Target, VLRA from the sea lamprey (Petromyzon marinus): TALLGNDNVYELNLDYNQLQTLSAGVFDDLTELGTLYLNINQLKSLPSGVFDSLTKLTILQLDYNQLQSVPNGAFNALTKLETITLNVNVWDSVPHGAFDSLGKLETITLNTNNWDCSSCHILYPSDY

Starting design, a 72-residue minibinder: MKKKKNTRLIIIAKESVDGIPYILDSTLDGTMKDRVAKVELYVLKKNKEKAEKIKKIFEKKYGVDIEVIIRN

Backbone model:
Amino acid sequence: TALLGNDNVYELNLDYNQLQTLSAGVFDDLTELGTLYLNINQLKSLPSGVFDSLTKLTILQLDYNQLQSVPNGAFNALTKLETITLNVNVWDSVPHGAFDSLGKLETITLNTNNWDCSSCHILYPSDY
Amino acid sequence: MKKKKNTRLIIIAKESVDGIPYILDSTLDGTMKDRVAKVELYVLKKNKEKAEKIKKIFEKKYGVDIEVIIRN
């Protein structure tokens, strides 16, 4: 499998696996990982620090899950990340500056379909 | 500039566009505005006018290039 030892795993594909949760530390040994596919699962949340060891990661796919938010600093260690996909989730918040550490980021994809904010008109009527 | 703008920010609004300002503020309020080359807003045709107003306000606020793209 692609899960043999930390030195030999450069791509981990866990898409389409019906995962509902991730254990904290599950990826800690995969320090050479360049690509992580977690899309098309049932994740509702991410453990704090779950990606912190993946400092060589360039691609992270989290699309097609049930995420409402991510922990503060969830992506801060991923300084080589070029692509993150977060569309088709149930987002109702994104931490401010969630992507600020990602200086190599080329693409971020998000959706807004669960954001229902009748009070958002209060925030923007003065801008019109 | 030394550090070129290279990030595409893609926001897909399946129904309402009312959450787009929050997402733009949340993502661009820090240093991302200096790295974003393009924001792409995918919106339903019925929301085109509202999306264009959001584009004009937030292009001015953050100095980013925003494109409204109609999805059907």

The site lay toward the C-terminal end of the target sequence. The binder's first strand paired through its backbone with the target's Glu106 to Thr112, while its first helix and the following loop covered the target's Ser93, Gly97, Phe99, Asp100 and Trp115. Both binder helices reached the target's Tyr124.

All structures and binding effects described here were computed, not measured. Each design added one or two swaps to the best design so far, called the reference, and was compared with it.

## Design 1: Arg35His

Arg35His underperformed the starting design in silico. In the binder's loop, Arg35 had hydrogen-bonded to the backbone of the target's Phe99 and Asp100 and rested against Gly103. The histidine design had no reliable pose, though the shorter side chain probably could not reach those backbone groups.

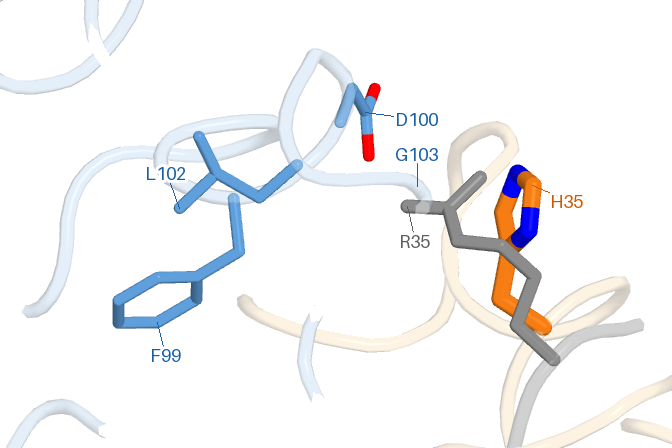
Arg35His near the target's Phe99, Asp100 and Gly103, with the old side chain gray, the new one orange and target residues blue. Each close-up shows one of several predicted models, with close polar atoms joined by dashes; the text goes by what most predictions agree on, which may be fewer bonds.

## Design 2: Arg35Thr

Arg35Thr lowered computed binding, and the complex could not be modelled with confidence. Threonine can donate a hydrogen bond, but it lacks the length and positive charge that presumably suited arginine to the backbone carbonyls of this target loop.

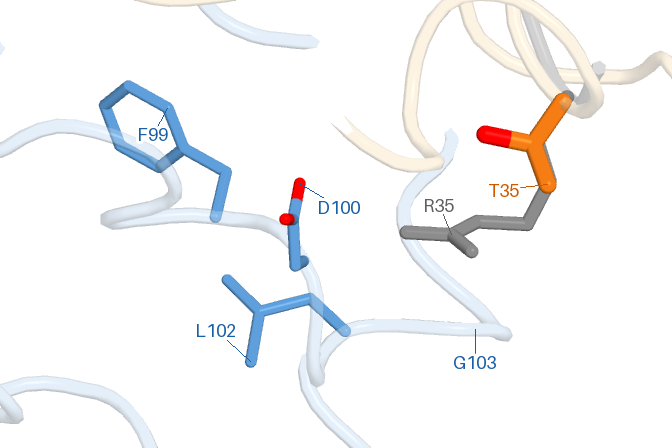
Arg35Thr beside the target's Phe99, Asp100, Leu102 and Gly103.

## Design 3: Glu49Lys

Glu49Lys was predicted to be tolerated, with no real change, and was not kept. Neither side chain, on the binder's second helix, made lasting contact with the target, which likely explains why reversing the charge mattered so little.

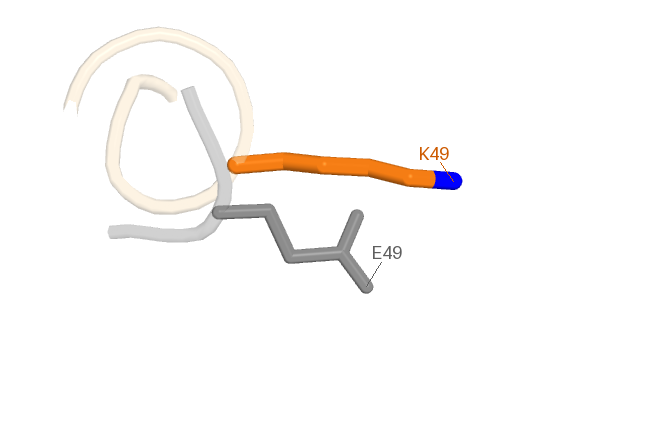
Glu49Lys, with no target residue close enough to be drawn.

## Design 4: Leu9Met

Leu9Met gave a better predicted binder and became the reference. Both residues lay against the target's Ile108 from the binder's first strand, while the binder's Thr7 lost its own contact with Ile108. Flexible methionine may have fitted this hydrophobic surface more comfortably, but the contacts alone did not explain the gain.

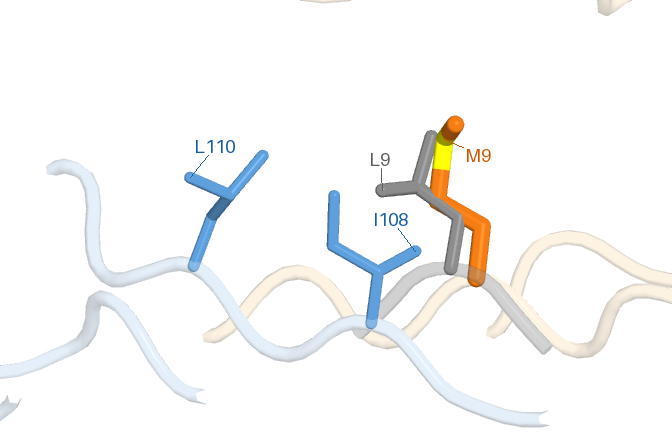
Leu9Met beside the target's Ile108 and Leu110.

## Design 5: Pro21Phe

Pro21Phe was predicted to be severely damaging. Pro21, in the binder's first helix, had sat against the target's Tyr124, and the variant found no dependable pose. A large aromatic ring may have been too bulky for the space.

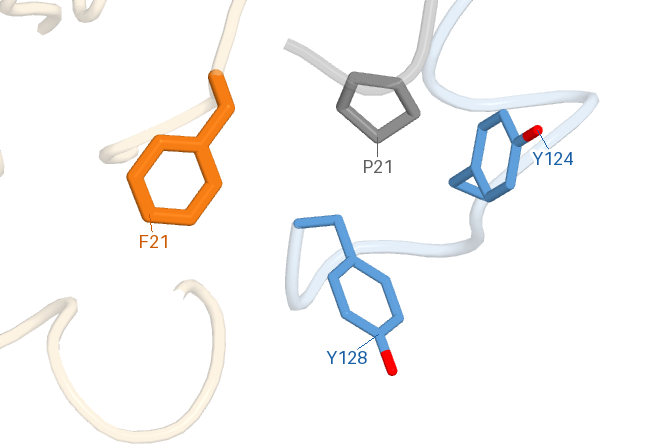
Pro21Phe laid onto the earlier design's pose, near the target's Tyr124 and Tyr128.

## Design 6: Ile12Met and Ala13Leu

Ile12Met with Ala13Leu ranked lower than the reference. Ile12 had touched the target's Thr109 and paired with the backbone of Leu110 and Thr112; Met12 kept only the Leu110 pairing. Leu13 pressed on Thr112, which alanine had just grazed, and the binder's Ile57 gained contact with the target's Tyr124. The added packing apparently did not make up for a frayed strand end, though neither swap could be blamed alone.

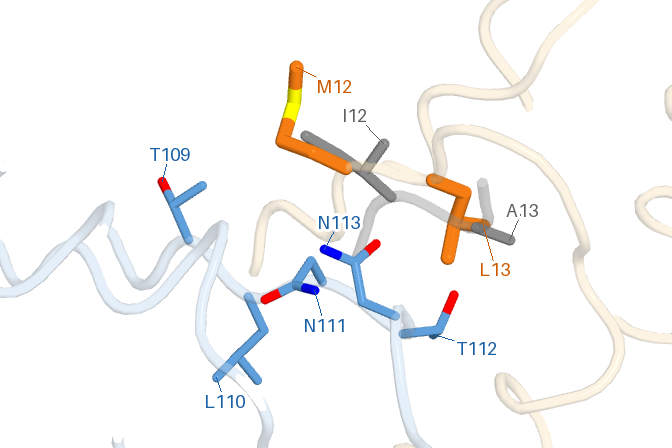
Ile12Met and Ala13Leu along the target's Thr109 to Asn113.

## Design 7: Asn6Asp and Met9Lys

Asn6Asp with Met9Lys sent computed binding sharply down and left no trustworthy pose. Asn6 had hydrogen-bonded to the backbone of the target's Gly103 and Leu105, and Met9 had covered Ile108. Aspartate cannot donate such bonds, and lysine would bring a charge to a hydrophobic contact, so either could have been responsible.

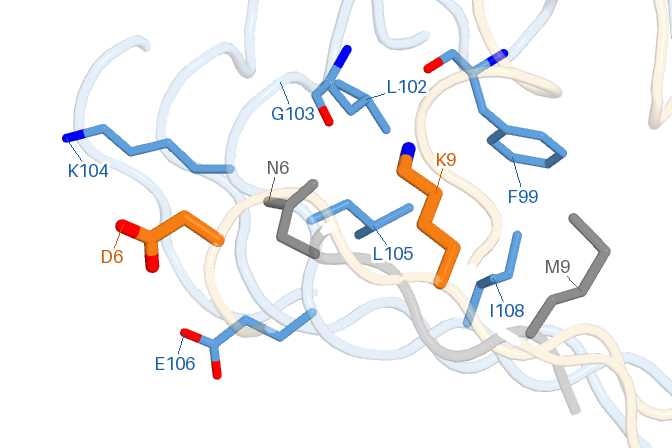
Asn6Asp and Met9Lys laid onto the earlier design's pose, near the target's Gly103, Leu105 and Ile108.

## Design 8: Arg35Leu

Arg35Leu made a much poorer predicted binder, with no well-defined pose. A leucine side chain has no way to replace arginine's hydrogen bonds to the target's Phe99 and Asp100 backbone. Hydrophobic bulk seemed to be no substitute at this polar spot.

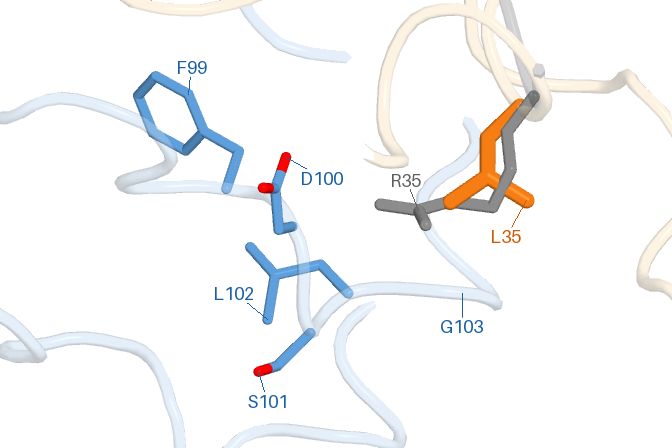
Arg35Leu beside the target's loop from Phe99 to Gly103.

## Design 9: Ile10Ser and Glu15Asn

Ile10Ser with Glu15Asn underperformed in silico, and its placement was uncertain. Ile10 had paired with the backbone of the target's Ile108 and Leu110 and leaned on Thr109, whereas Glu15 had no persistent contact. Losing a branched, strand-favoring side chain was the likelier cause, but the swaps were not tested separately.

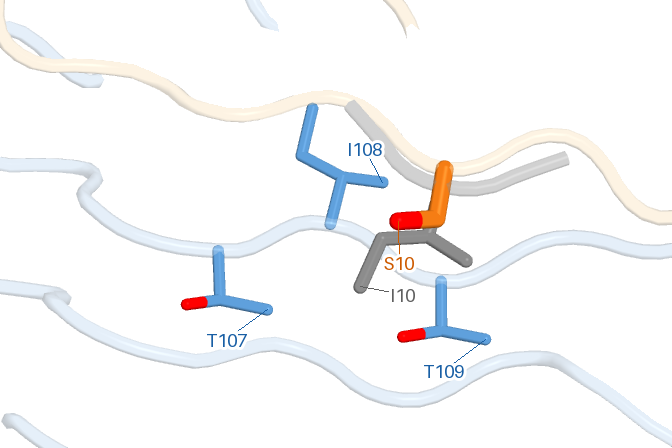
Ile10Ser opposite the target's Thr107, Ile108 and Thr109.

## Design 10: Thr7Arg

Thr7Arg ranked far lower. Near the start of the binder's strand, Thr7 had both nestled against the target's Leu105 and hydrogen-bonded to its backbone. The variant could not be placed reliably; a long, charged side chain probably did not fit where compact threonine had done both jobs.

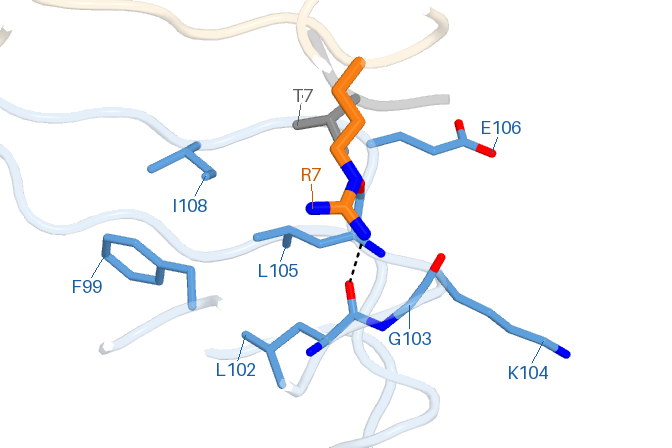
Thr7Arg near the target's Phe99, Leu105 and Ile108.

## Design 11: Ile20Tyr and Ser26Ala

Ile20Tyr with Ser26Ala was predicted to be highly damaging, and no convincing pose emerged. In the binder's first helix, Ile20 had met the target's Thr112, and Ser26 had skimmed Val94 to Gly97. Crowding by tyrosine or loss of the serine hydroxyl might each have contributed.

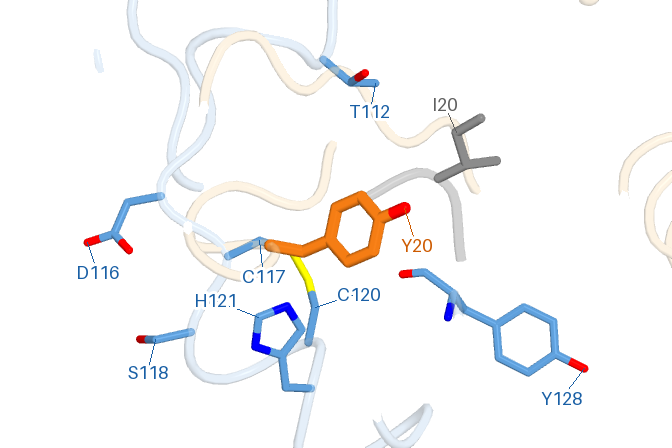
Ile20Tyr laid onto the earlier design's pose, near the target's Thr112, Cys117 and Cys120.

## Design 12: Lys14Gln

Lys14Gln outperformed the reference in silico and replaced it, joining Met9. In the loop after the binder's strand, Lys14 had rested on the target's Asn113, while Gln14 only brushed Asn111 and Thr112. A neutral amide may have suited these polar, uncharged neighbors, although such light contacts did not account for the improvement.

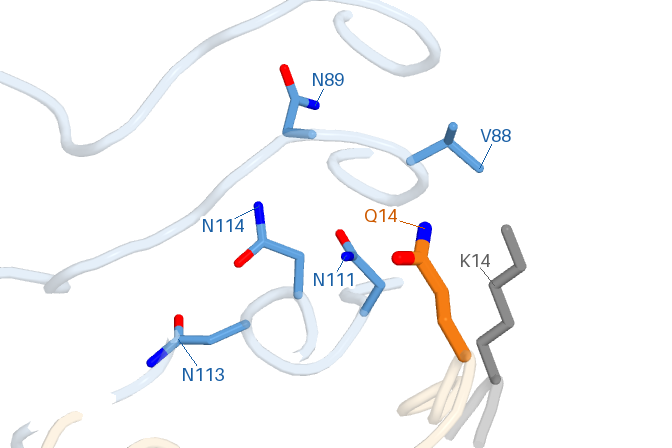
Lys14Gln near the target's Asn111, Asn113 and Asn114.

## Design 13: Tyr22Asp and Ser26Thr

Tyr22Asp with Ser26Thr brought computed binding down. Tyr22 had lain against the target's Ser93, whereas Asp22 hardly reached Asp92, a like charge. Ser26 had touched the target's Val94 and made a backbone hydrogen bond with Gly97; Thr26 leaned on His96 instead. Either change could have loosened the first helix's hold.

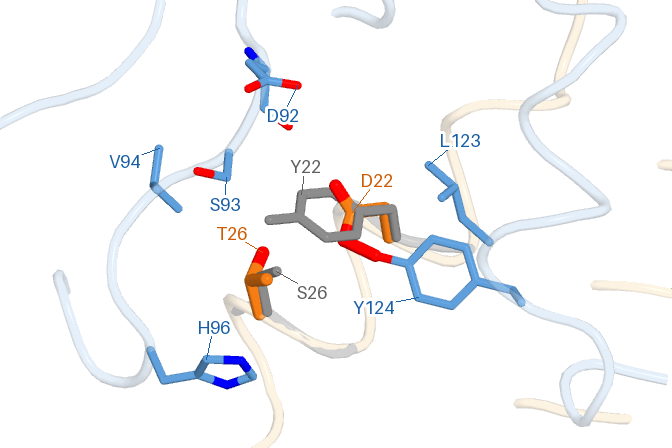
Tyr22Asp and Ser26Thr near the target's Asp92, Ser93, Val94 and His96.

## Design 14: Ile12Leu

Ile12Leu ranked about level with the reference and was not carried forward. Leucine preserved the backbone pairing with the target's Leu110 and Thr112 and added contact with Thr109 and Asn111. Intact pairing, which Design 6 had partly lost, seemed to matter more here than extra side-chain contact.

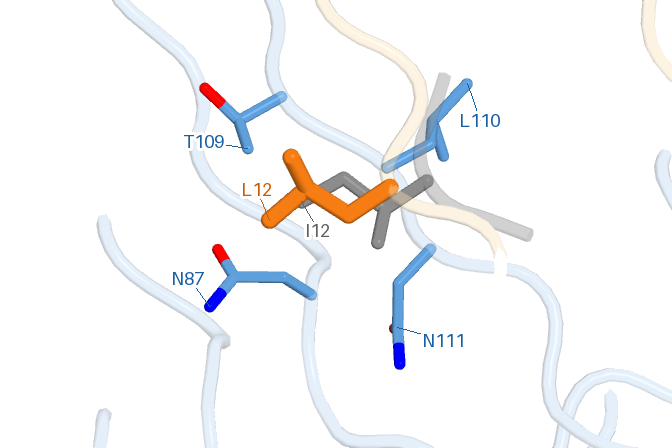
Ile12Leu beside the target's Asn87, Thr109, Leu110 and Asn111.

## Design 15: Met9Leu and Ile57Leu

Met9Leu with Ile57Leu gave a far poorer predicted binder. Leu9 still met the target's Ile108, as Thr7 now did again, and Leu57 reached Pro125 where isoleucine had made no stable contact. However, the binder's Asn6 lost its hydrogen bonds to the target's Gly103 and Leu105. Undoing the swap from Design 4 plausibly contributed, but the share due to Leu57 was unknown.

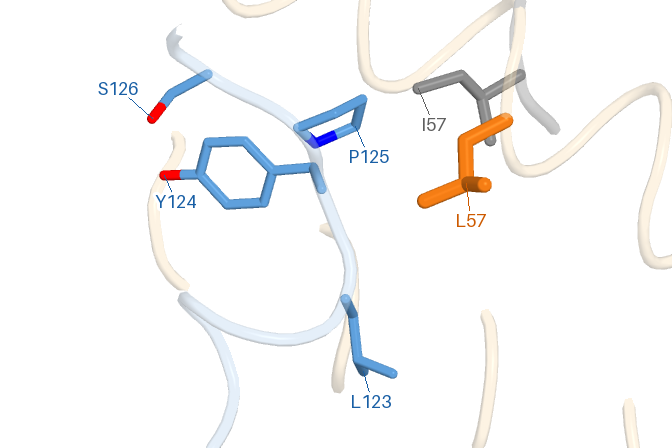
Ile57Leu near the target's Leu123 to Ser126.

## Design 16: Arg35Lys

Arg35Lys underperformed in silico. Lysine kept a hydrogen bond to the target's Asp100 backbone but gave up Phe99 and Gly103, and the binder's Asn6 also let go of Gly103 and Leu105. New contacts from the binder's Pro21 and Asp25 to the target's Tyr128 and Tyr124, respectively, did not compensate. Taken with the other swaps at this position, this suggested that arginine's broad guanidinium group mattered beyond its charge.

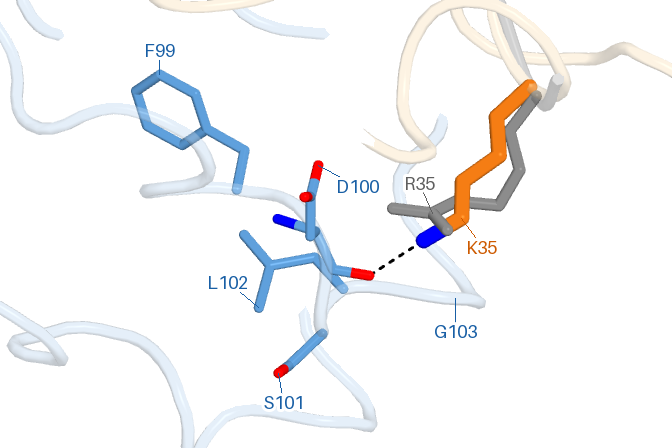
Arg35Lys beside the target's Phe99, Asp100 and Gly103.

## Design 17: Pro21Val

Pro21Val was predicted to be advantageous and entered the reference alongside Met9 and Gln14. Valine settled against the target's Leu123, which proline had only grazed, and the binder's Asp18 gained a hydrogen bond to the target's Tyr124. Valine probably supplied hydrophobic contact without the bulk of phenylalanine, and its backbone NH may have steadied the helix.

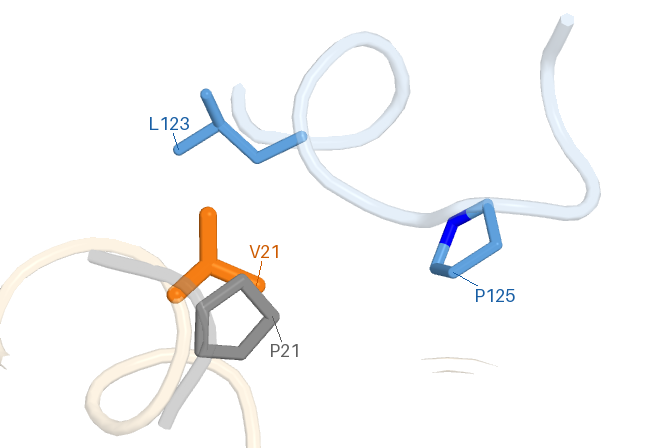
Pro21Val near the target's Leu123 and Pro125.

## Design 18: Val17Ala and Lys53Tyr

Val17Ala with Lys53Tyr raised computed binding, and both swaps were carried forward. Position 17 stayed in faint contact with the target's Tyr124. On the second helix, Tyr53 lay across the target's Ile122, Tyr124 and Pro125, where lysine had made no lasting contact. The binder's Gln14 and Tyr22 gained packing on Thr112 and Cys120, respectively, while the Asp18 bond to Tyr124 and the contacts of Val21 with Leu123 and Ile23 with Thr112 disappeared. An aromatic ring on this hydrophobic patch was a plausible source of the gain, but it was never tested alone.

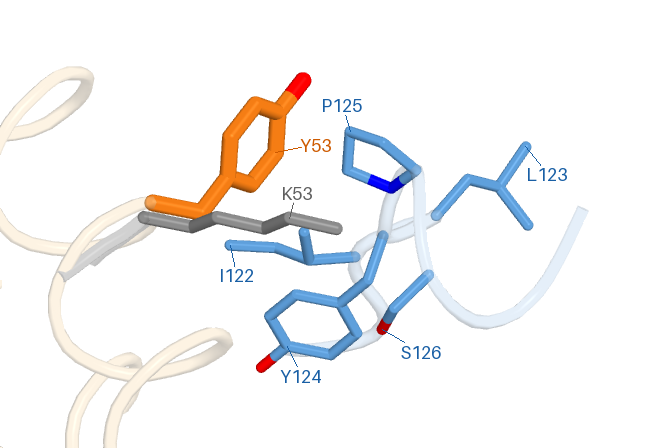
Lys53Tyr beside the target's Ile122, Tyr124 and Pro125.

## Design 19: Gln14Phe

Gln14Phe ranked much lower and had no reliable pose. In the reference, Gln14 had by then fitted against the target's Thr112, hydrogen-bonding to it through both side chain and backbone. Phenylalanine lacks the amide and was probably too bulky and nonpolar for this spot.

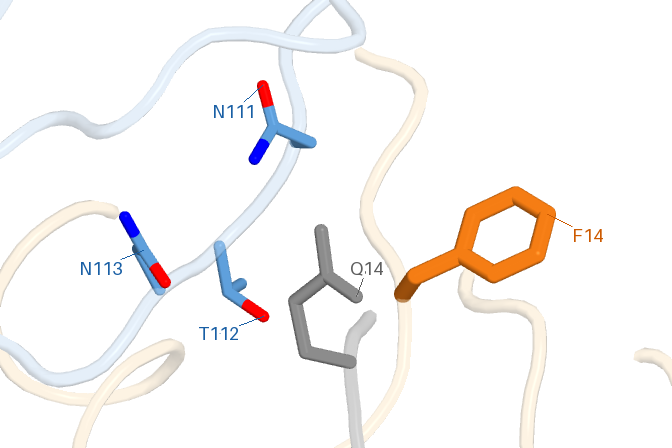
Gln14Phe laid onto the earlier design's pose, near the target's Asn111, Thr112 and Asn113.

## The best design and the target's preferences

Design 18 was the best overall, combining Leu9Met, Lys14Gln, Val17Ala, Pro21Val and Lys53Tyr. It was a far better predicted binder than the start, with a confidently modelled interface.

Final sequence: MKKKKNTRMIIIAQESADGIVYILDSTLDGTMKDRVAKVELYVLKKNKEKAEYIKKIFEKKYGVDIEVIIRN

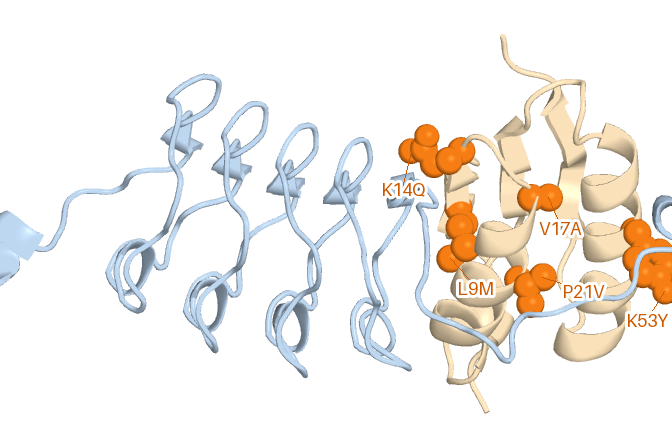
The whole final complex, with the target pale blue, the binder pale orange and side chains that differ from the start as orange spheres.

The predictions favored a binder strand paired from Arg8 to Ile12 with the target's Glu106 to Thr112. Along it they favored compact, polar Thr7 at the target's Leu105, methionine at position 9 over Ile108, and isoleucine or leucine at 12, followed by a neutral amide at 14 beside Thr112. In the loop facing the target's Phe99 and Asp100, arginine at 35 outranked every replacement tried.

On the helices, the predictions favored small, hydrophobic Val21, finally against the target's Cys120 and Ile122, and a design with aromatic Tyr53 over Ile122, Tyr124 and Pro125. The binder's Asn6, Ile10, Ile20, Tyr22 and Ser26 looked worth keeping, though, like Tyr53, they were judged only in paired swaps. The predictions argued against phenylalanine at 14 or 21, arginine at 7, and changes that disturbed the strand pairing or the hydrogen bonds to the target's backbone between Phe99 and Leu105.